# Substitutions in a minibinder against a Thermosulfurimonas protein

The target is a nucleotidyltransferase domain-containing protein from Thermosulfurimonas.

Target sequence: MVAPREIQNVEDLREFLRRFVLGRRVRIYLFGSRARGDSTETSDVDLALEGPPEEVRRLLVELSEICEESCLPQKVDLVDLNLVEESFRQRVRKEGILWAP

Starting binder: SLEGFSPLAREILAMTDDEFRGFAERSQPLFVTFRRILAEASGSESPAAIVERYAARLLRRHGPEHAAALRSLSLDDMTPLRNRYFRFKLDHG

The two are predicted to dock like this:
């Protein structure tokens, strides 16, 4: 598994996430300005997780720690799609980009 | 209705989008912490113990202001605050 400090940019993060969810029933969507195409290099990375509630909850804690320990210059915001309104979930699926698996 | 929320939670939830943008930008570690606390609150550890552990972490990493803010909030405050932050990020992020 890649050490958190080896995650240095958005591309590193995407590749890490694909491996992070291997063998799990979790999907990760990019949303927000980077998904809409109006982001800058410094824009936040907004990620939404979808999957079985207990697994998503556990993975969110782990992923949050990894991102805090990483060398990413950007802030990473994580959303549990099980805990949001259906309209929010639908917007993420419509406007977002599936990043993982 | 904001009835039953702590004074700080009421203040934050009453912010306009412009006010909230500034606050959210300065306070992202606090919102990250709300998410983590809420994820752990379903376990066997008491809410007070979880909050204190994360307040100590905030103090070490980000200084006393965020730690004090966290300690002034209840677990019930954190769900609407997290949801406000997520809605802001979806709409404006």
């Amino acid at each position: 598994m890649v050490a958190p400090r080896e995650i240095q940019n958005v591309e590193d993060l995407r590749e890490f996430l694909r491996r992070f969810v291997l063998g799990r029933r979790v999907r990760i969507y990019l949303f927000g300005s980077r998904a809409r195409g109006d982001s800058t290099e410094t824009s936040d990375v907004d990620l939404a997780l979808e999957g079985p509630p207990e697994e998503v909850r556990r993975l969110l804690v782990e992923l949050s720690e990894i991102c805090e320990e990483s060398c990413l210059p950007q802030k990473v915001d994580l959303v549990d799609l099980n805990l949001v309104e259906e309209s929010f979930r639908q917007r993420v699926r419509k406007e977002g980009i599936l990043w993982a698996p | 209705s904001l009835e039953g929320f702590s004074p700080l939670a009421r203040e934050i939830l009453a912010m306009t989008d412009d006010e909230f943008r500034g606050f959210a930008e300065r306070s992202q570690p606090l919102f990250v912490t709300f998410r983590r606390i809420l994820a752990e609150a379903s376990g066997s550890e008491s809410p007070a113990a979880i909050v204190e552990r994360y307040a100590a972490r905030l103090l070490r990493r980000h200084g006393p202001e965020h730690a004090a803010a966290l300690r002034s909030l209840s677990l019930d405050d954190m769900t609407p605050l997290r949801n406000r932050y997520f809605r802001f990020k979806l709409d404006h992020g």

All structures here are modelled, so every effect on binding is a prediction rather than a measurement.

## V32→F

With V32→F in helix 2, the binder is predicted to match the starting design, which remains the current lead. Valine has no steady contact, while phenylalanine lies against target K75 and D77. Binder Q28 loses its own packing on K75, so the ring may simply trade one contact for another.

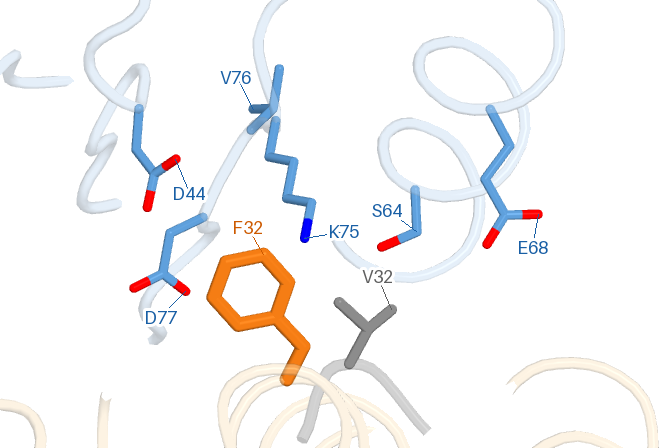
V32→F near target K75 and D77, with the old side chain gray, the new one orange and target residues blue. Only one of the repeated predictions is pictured each time, with dashes for its possible hydrogen bonds; the text counts only contacts that most of the models share.

## K89→D

After K89→D in helix 5, the binder is expected to bind more loosely. Lysine forms salt bridges with target D44 and D46, whereas the mutant cannot be placed reliably on the target. Repulsion between aspartate and this acidic patch is a plausible cause.

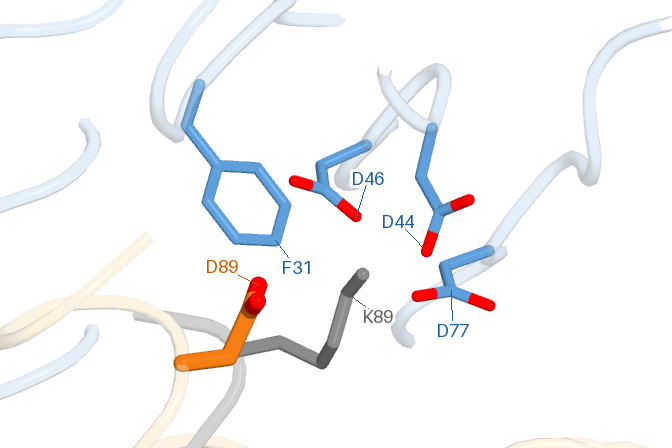
K89→D beside target D44, D46 and D77.

## Y85→R

Y85→R, in helix 5, registers as a predicted regression from the current lead. Tyrosine hydrogen-bonds to target D77. Arginine could in principle pair with that carboxylate, but the mutant's binding geometry is uncertain, suggesting that complementary charge alone cannot replace tyrosine.

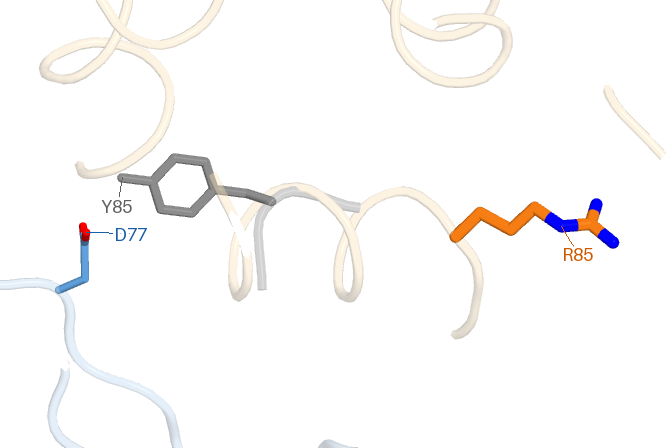
Y85→R laid onto the earlier design's pose, beside target D77.

## R35→N

The R35→N mutant is predicted to bind far better and becomes the current lead. In helix 2, asparagine keeps arginine's hydrogen bond to the backbone of target L78, but gives up the packing on L78 and the bond to target S64. Binder R82 gains a hydrogen bond to the backbone of target L83. A compact, neutral amide may satisfy the L78 backbone without the cost of confining a long, charged side chain.

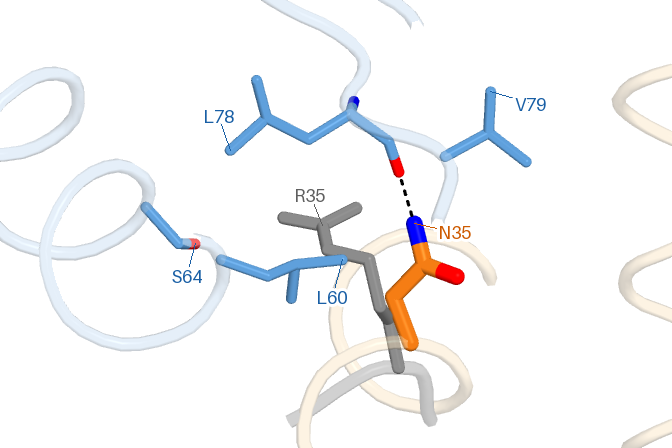
R35→N with target S64, L78 and V79.

## Q28→Y

Q28→Y, in helix 2, brings no predicted change in binding, and the lead stands. Both side chains rest against target K75. Tyrosine exchanges glutamine's hydrogen bond to target D77 for one to the backbone of target V76, apparently an even trade.

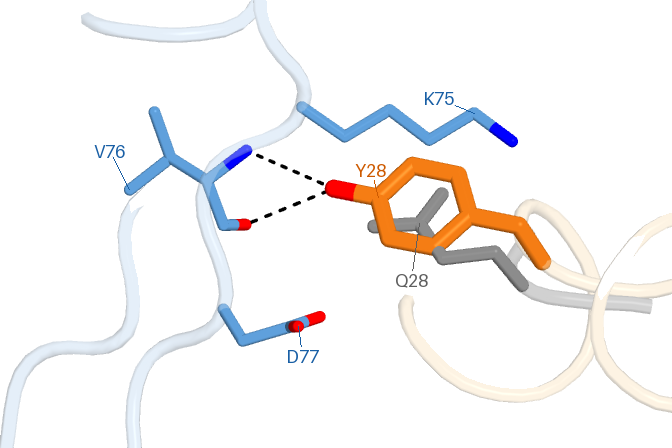
Q28→Y beside target K75, V76 and D77.

## L90→D

With L90→D in helix 5, the binder is predicted to fall far short of the current lead. Leucine nestles against target F31, F88 and R91. Aspartate gains a salt bridge to R91 but retains only the F88 packing. The ion pair probably cannot repay the cost of putting a charge against an aromatic surface.

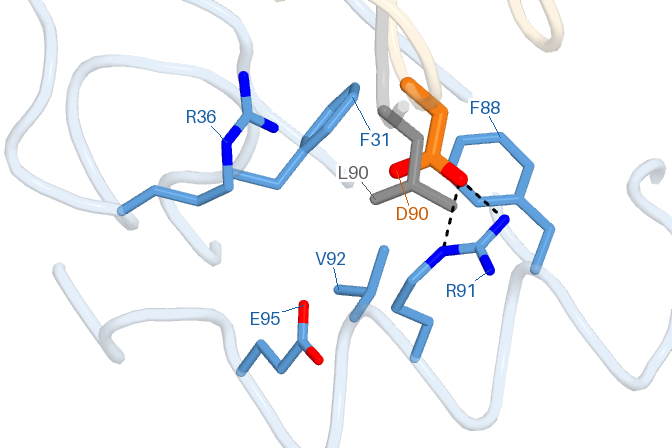
L90→D among target F31, F88 and R91.

## R61→V

After R61→V in helix 3, the binder is expected to bind as before, so arginine stays. Valine loses both the packing and the salt bridge with target E68. That pairing seems dispensable, perhaps because other binder arginines also reach E68.

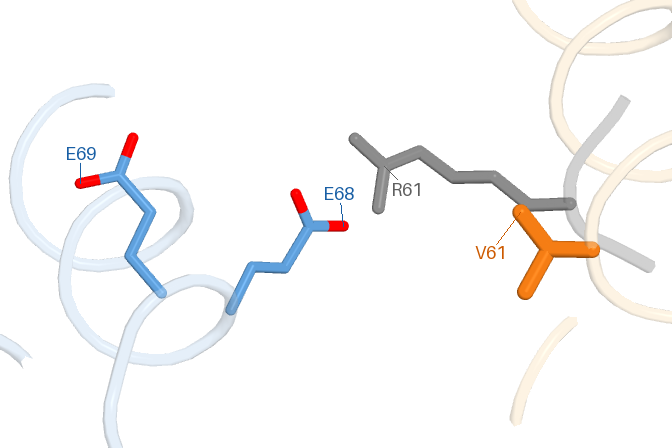
R61→V near target E68 and E69.

## Q28→W

Q28→W registers no predicted change from the current lead and is set aside. Tryptophan still leans on target K75 but lacks glutamine's hydrogen bond to target D77. Its larger surface may only just offset that loss.

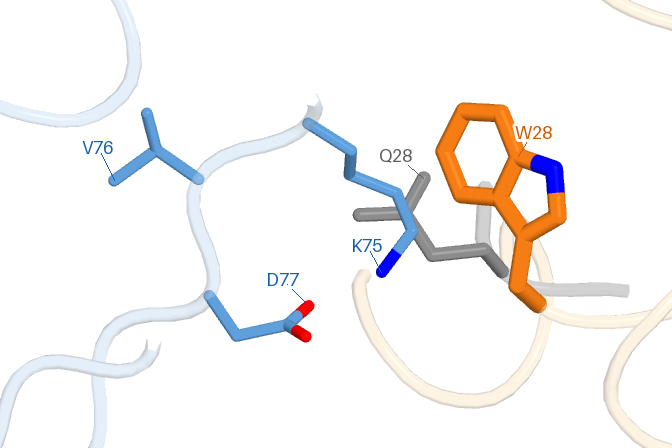
Q28→W beside target K75, V76 and D77.

## H92→Q

The H92→Q mutant shows neither gain nor loss in predicted binding and is not kept. At the end of helix 5, histidine grazes target R36, while glutamine hydrogen-bonds to it through the binder backbone. Binder G93 loses its bond to target S33, which may cancel any benefit.

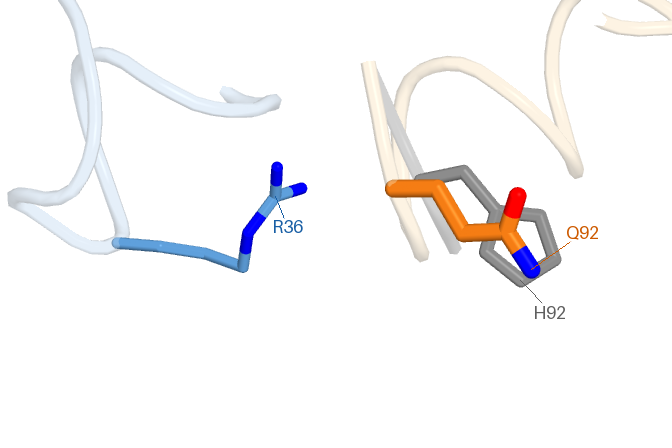
H92→Q next to target R36.

## Q28→R

Q28→R gives a better predicted binder and becomes the current lead. Arginine keeps the packing on target K75 despite their like charges, bonds to the backbone of target V76, and turns the hydrogen bond with target D77 into a salt bridge. Tyrosine also reaches V76 without benefit, so the charge pairing is the likelier source of the gain.

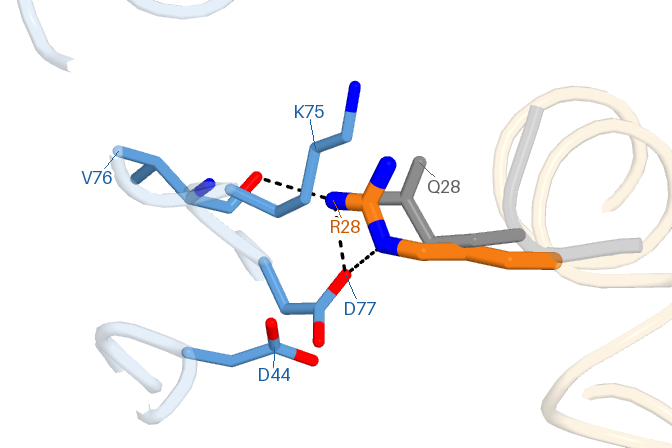
Q28→R with target D44, K75, V76 and D77.

## G93→T

With G93→T at its C-terminus, the binder is predicted to underperform the current lead. Glycine only brushes target S33, R36 and D46, whereas threonine's backbone hydrogen-bonds to S33 and R36. Losses elsewhere may outweigh these bonds: binder A39 leaves target L60, and binder F86 leaves target F31.

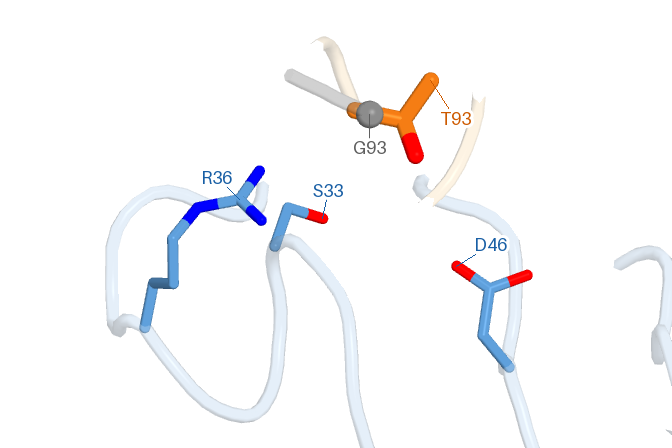
G93→T near target S33, R36 and D46.

## E40→S

After E40→S in helix 2, the binder is expected to bind more loosely. Glutamate lies against target V61, which serine scarcely reaches. The methylene groups of a charged side chain can supply useful packing, and that may be what is lost here.

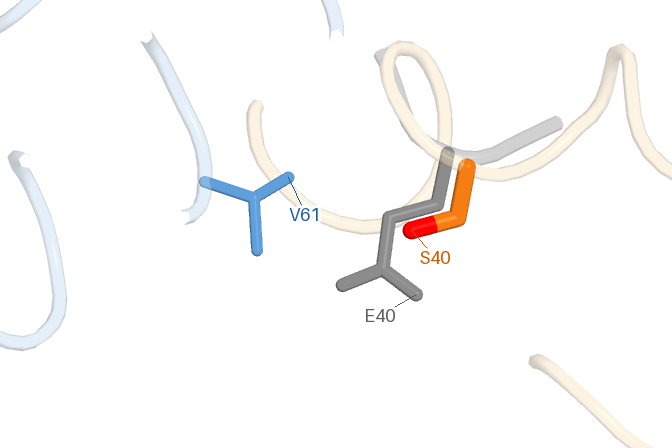
E40→S beside target V61.

## Y85→N

Y85→N marks a large predicted regression from the current lead. Tyrosine both packs against and hydrogen-bonds to target D77, while asparagine hardly meets it. Binder R28 also shifts its salt bridge from D77 to target D44. Taken with Y85→R, this suggests that the site needs tyrosine's particular shape and hydroxyl placement.

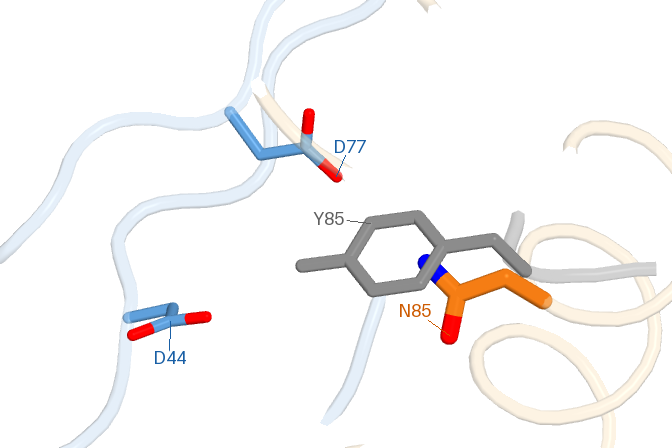
Y85→N with target D44 and D77.

## L38→Y

The L38→Y mutant is predicted to bind far worse and is dropped. In helix 2, leucine makes only glancing contact with target L83, and tyrosine presses against it. However, binder A39 and F86 lose their packing on target L60 and F31, respectively. The bulkier ring may disturb the surrounding fit.

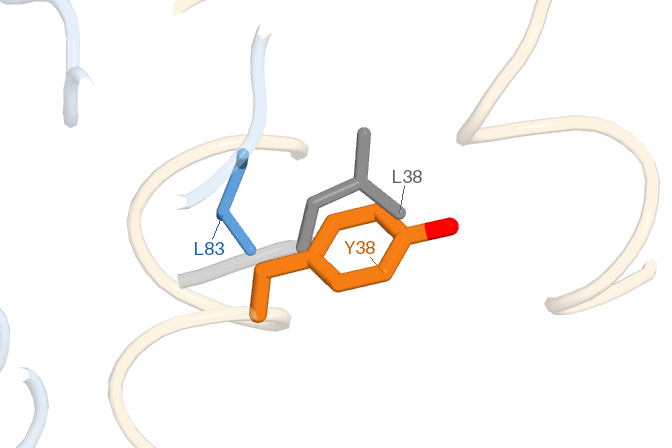
L38→Y beside target L83.

## D91→L

D91→L, in helix 5, gives a worse predicted binder. Leucine still touches target R91 but cannot reproduce aspartate's salt bridge. Charge pairing appears to be worth more here than nonpolar contact, the reverse of neighbouring binder position 90.

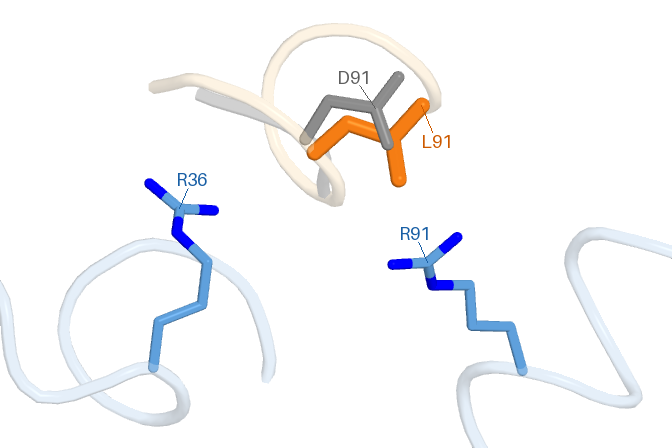
D91→L near target R36 and R91.

## F86→E

With F86→E in helix 5, the binder is predicted to match the current lead, so phenylalanine stays. Glutamate preserves packing on target V79 and F88, loses it on target F31 and D77, and brings a like charge close to D77. Binder R28 switches to target D44. These contacts do not readily explain why the substitution is tolerated.

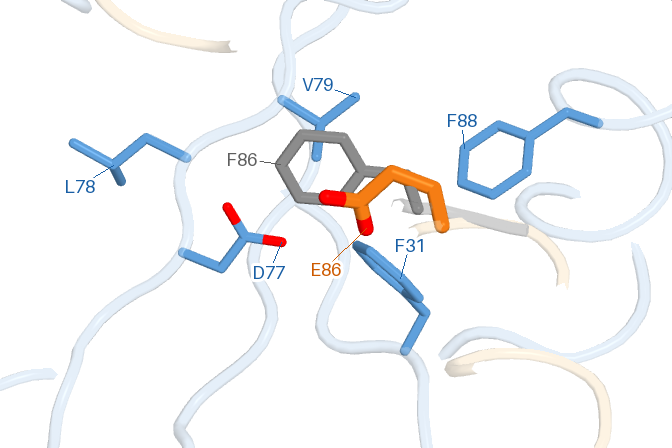
F86→E among target F31, D77, V79 and F88.

## F34→L

After F34→L in helix 2, the binder is expected to bind more tightly, and it becomes the current lead. Neither side chain makes lasting contact with the target, so the interface offers no direct explanation. An effect on the binder's own packing is possible.

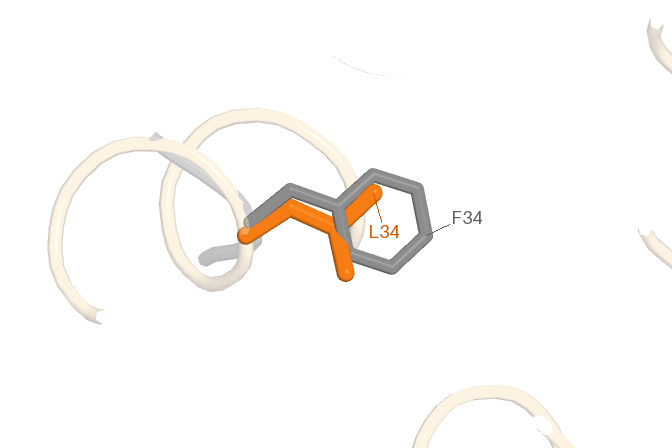
F34→L, with no target residue close enough to draw.

## K89→R

K89→R amounts to no predicted change from the current lead, and lysine is retained. Lysine here forms salt bridges with target D44 and D77. Arginine keeps these, adding a bridge to target D46 and a backbone hydrogen bond to target R36. Considered alongside K89→D, positive charge seems to matter more than the extra contacts.

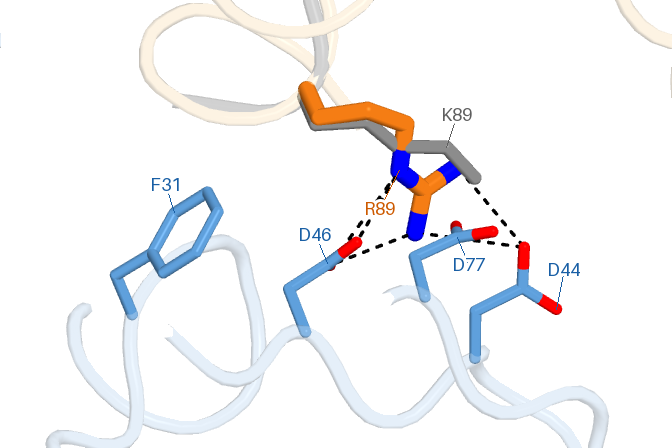
K89→R beside target D44, D46 and D77.

## F86→Y

The F86→Y mutant is predicted to bind much worse and is discarded. Tyrosine keeps phenylalanine's packing on target F31, D77, L78, V79 and F88, and adds a hydrogen bond to the L78 backbone. The contacts do not account for the loss. Since glutamate is tolerated, polarity alone is an unlikely cause, though the longer rigid side chain may fit poorly.

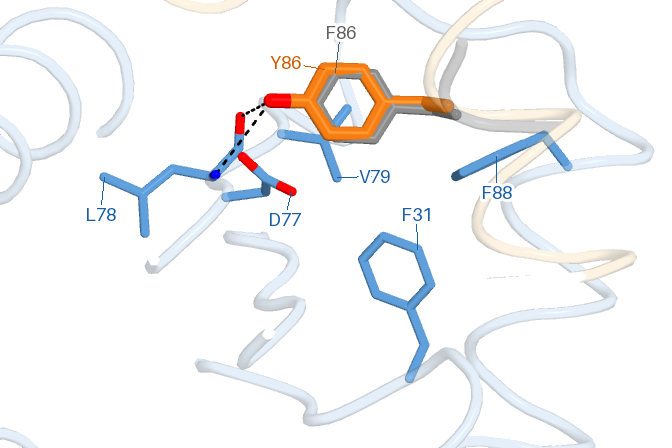
F86→Y among target F31, D77, L78, V79 and F88.

## The resulting design

The best design carries Q28→R, F34→L and R35→N. It has a confidently modelled interface and is predicted to bind far better than the start.

Final binder: SLEGFSPLAREILAMTDDEFRGFAERSRPLFVTLNRILAEASGSESPAAIVERYAARLLRRHGPEHAAALRSLSLDDMTPLRNRYFRFKLDHG

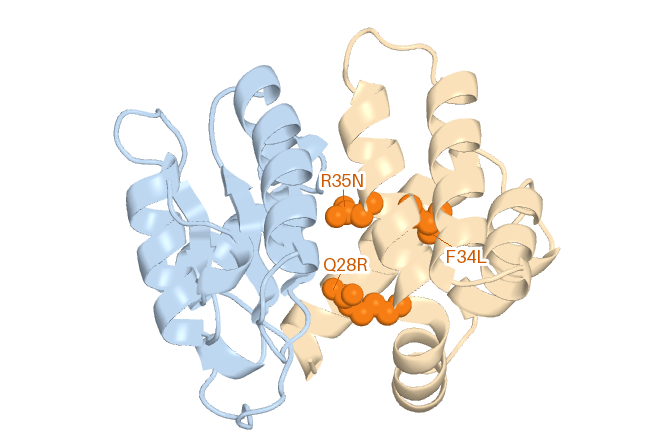
The final complex, with the target pale blue, the binder pale orange and the substituted side chains as orange spheres.

## What this target wants from a binder

Binder helices 2 and 5 carry most of the interface. On helix 2, the predictions favor a compact amide at 35 for the backbone of target L78, arginine at 28 for target D77, and glutamate's reach at 40 for target V61. They prefer leucine to the aromatic alternatives tried at 34 and 38.

On helix 5, they favor tyrosine at 85 against target D77, a positive charge at 89 facing target D44 and D46, leucine at 90 against target F31 and F88, and an acid at 91 for target R91. Position 86 accepts phenylalanine or glutamate.

The predictions argue against aspartate at binder positions 89 and 90, tyrosine at 38 and 86, and threonine in place of the terminal glycine, even where such a substitution adds a contact.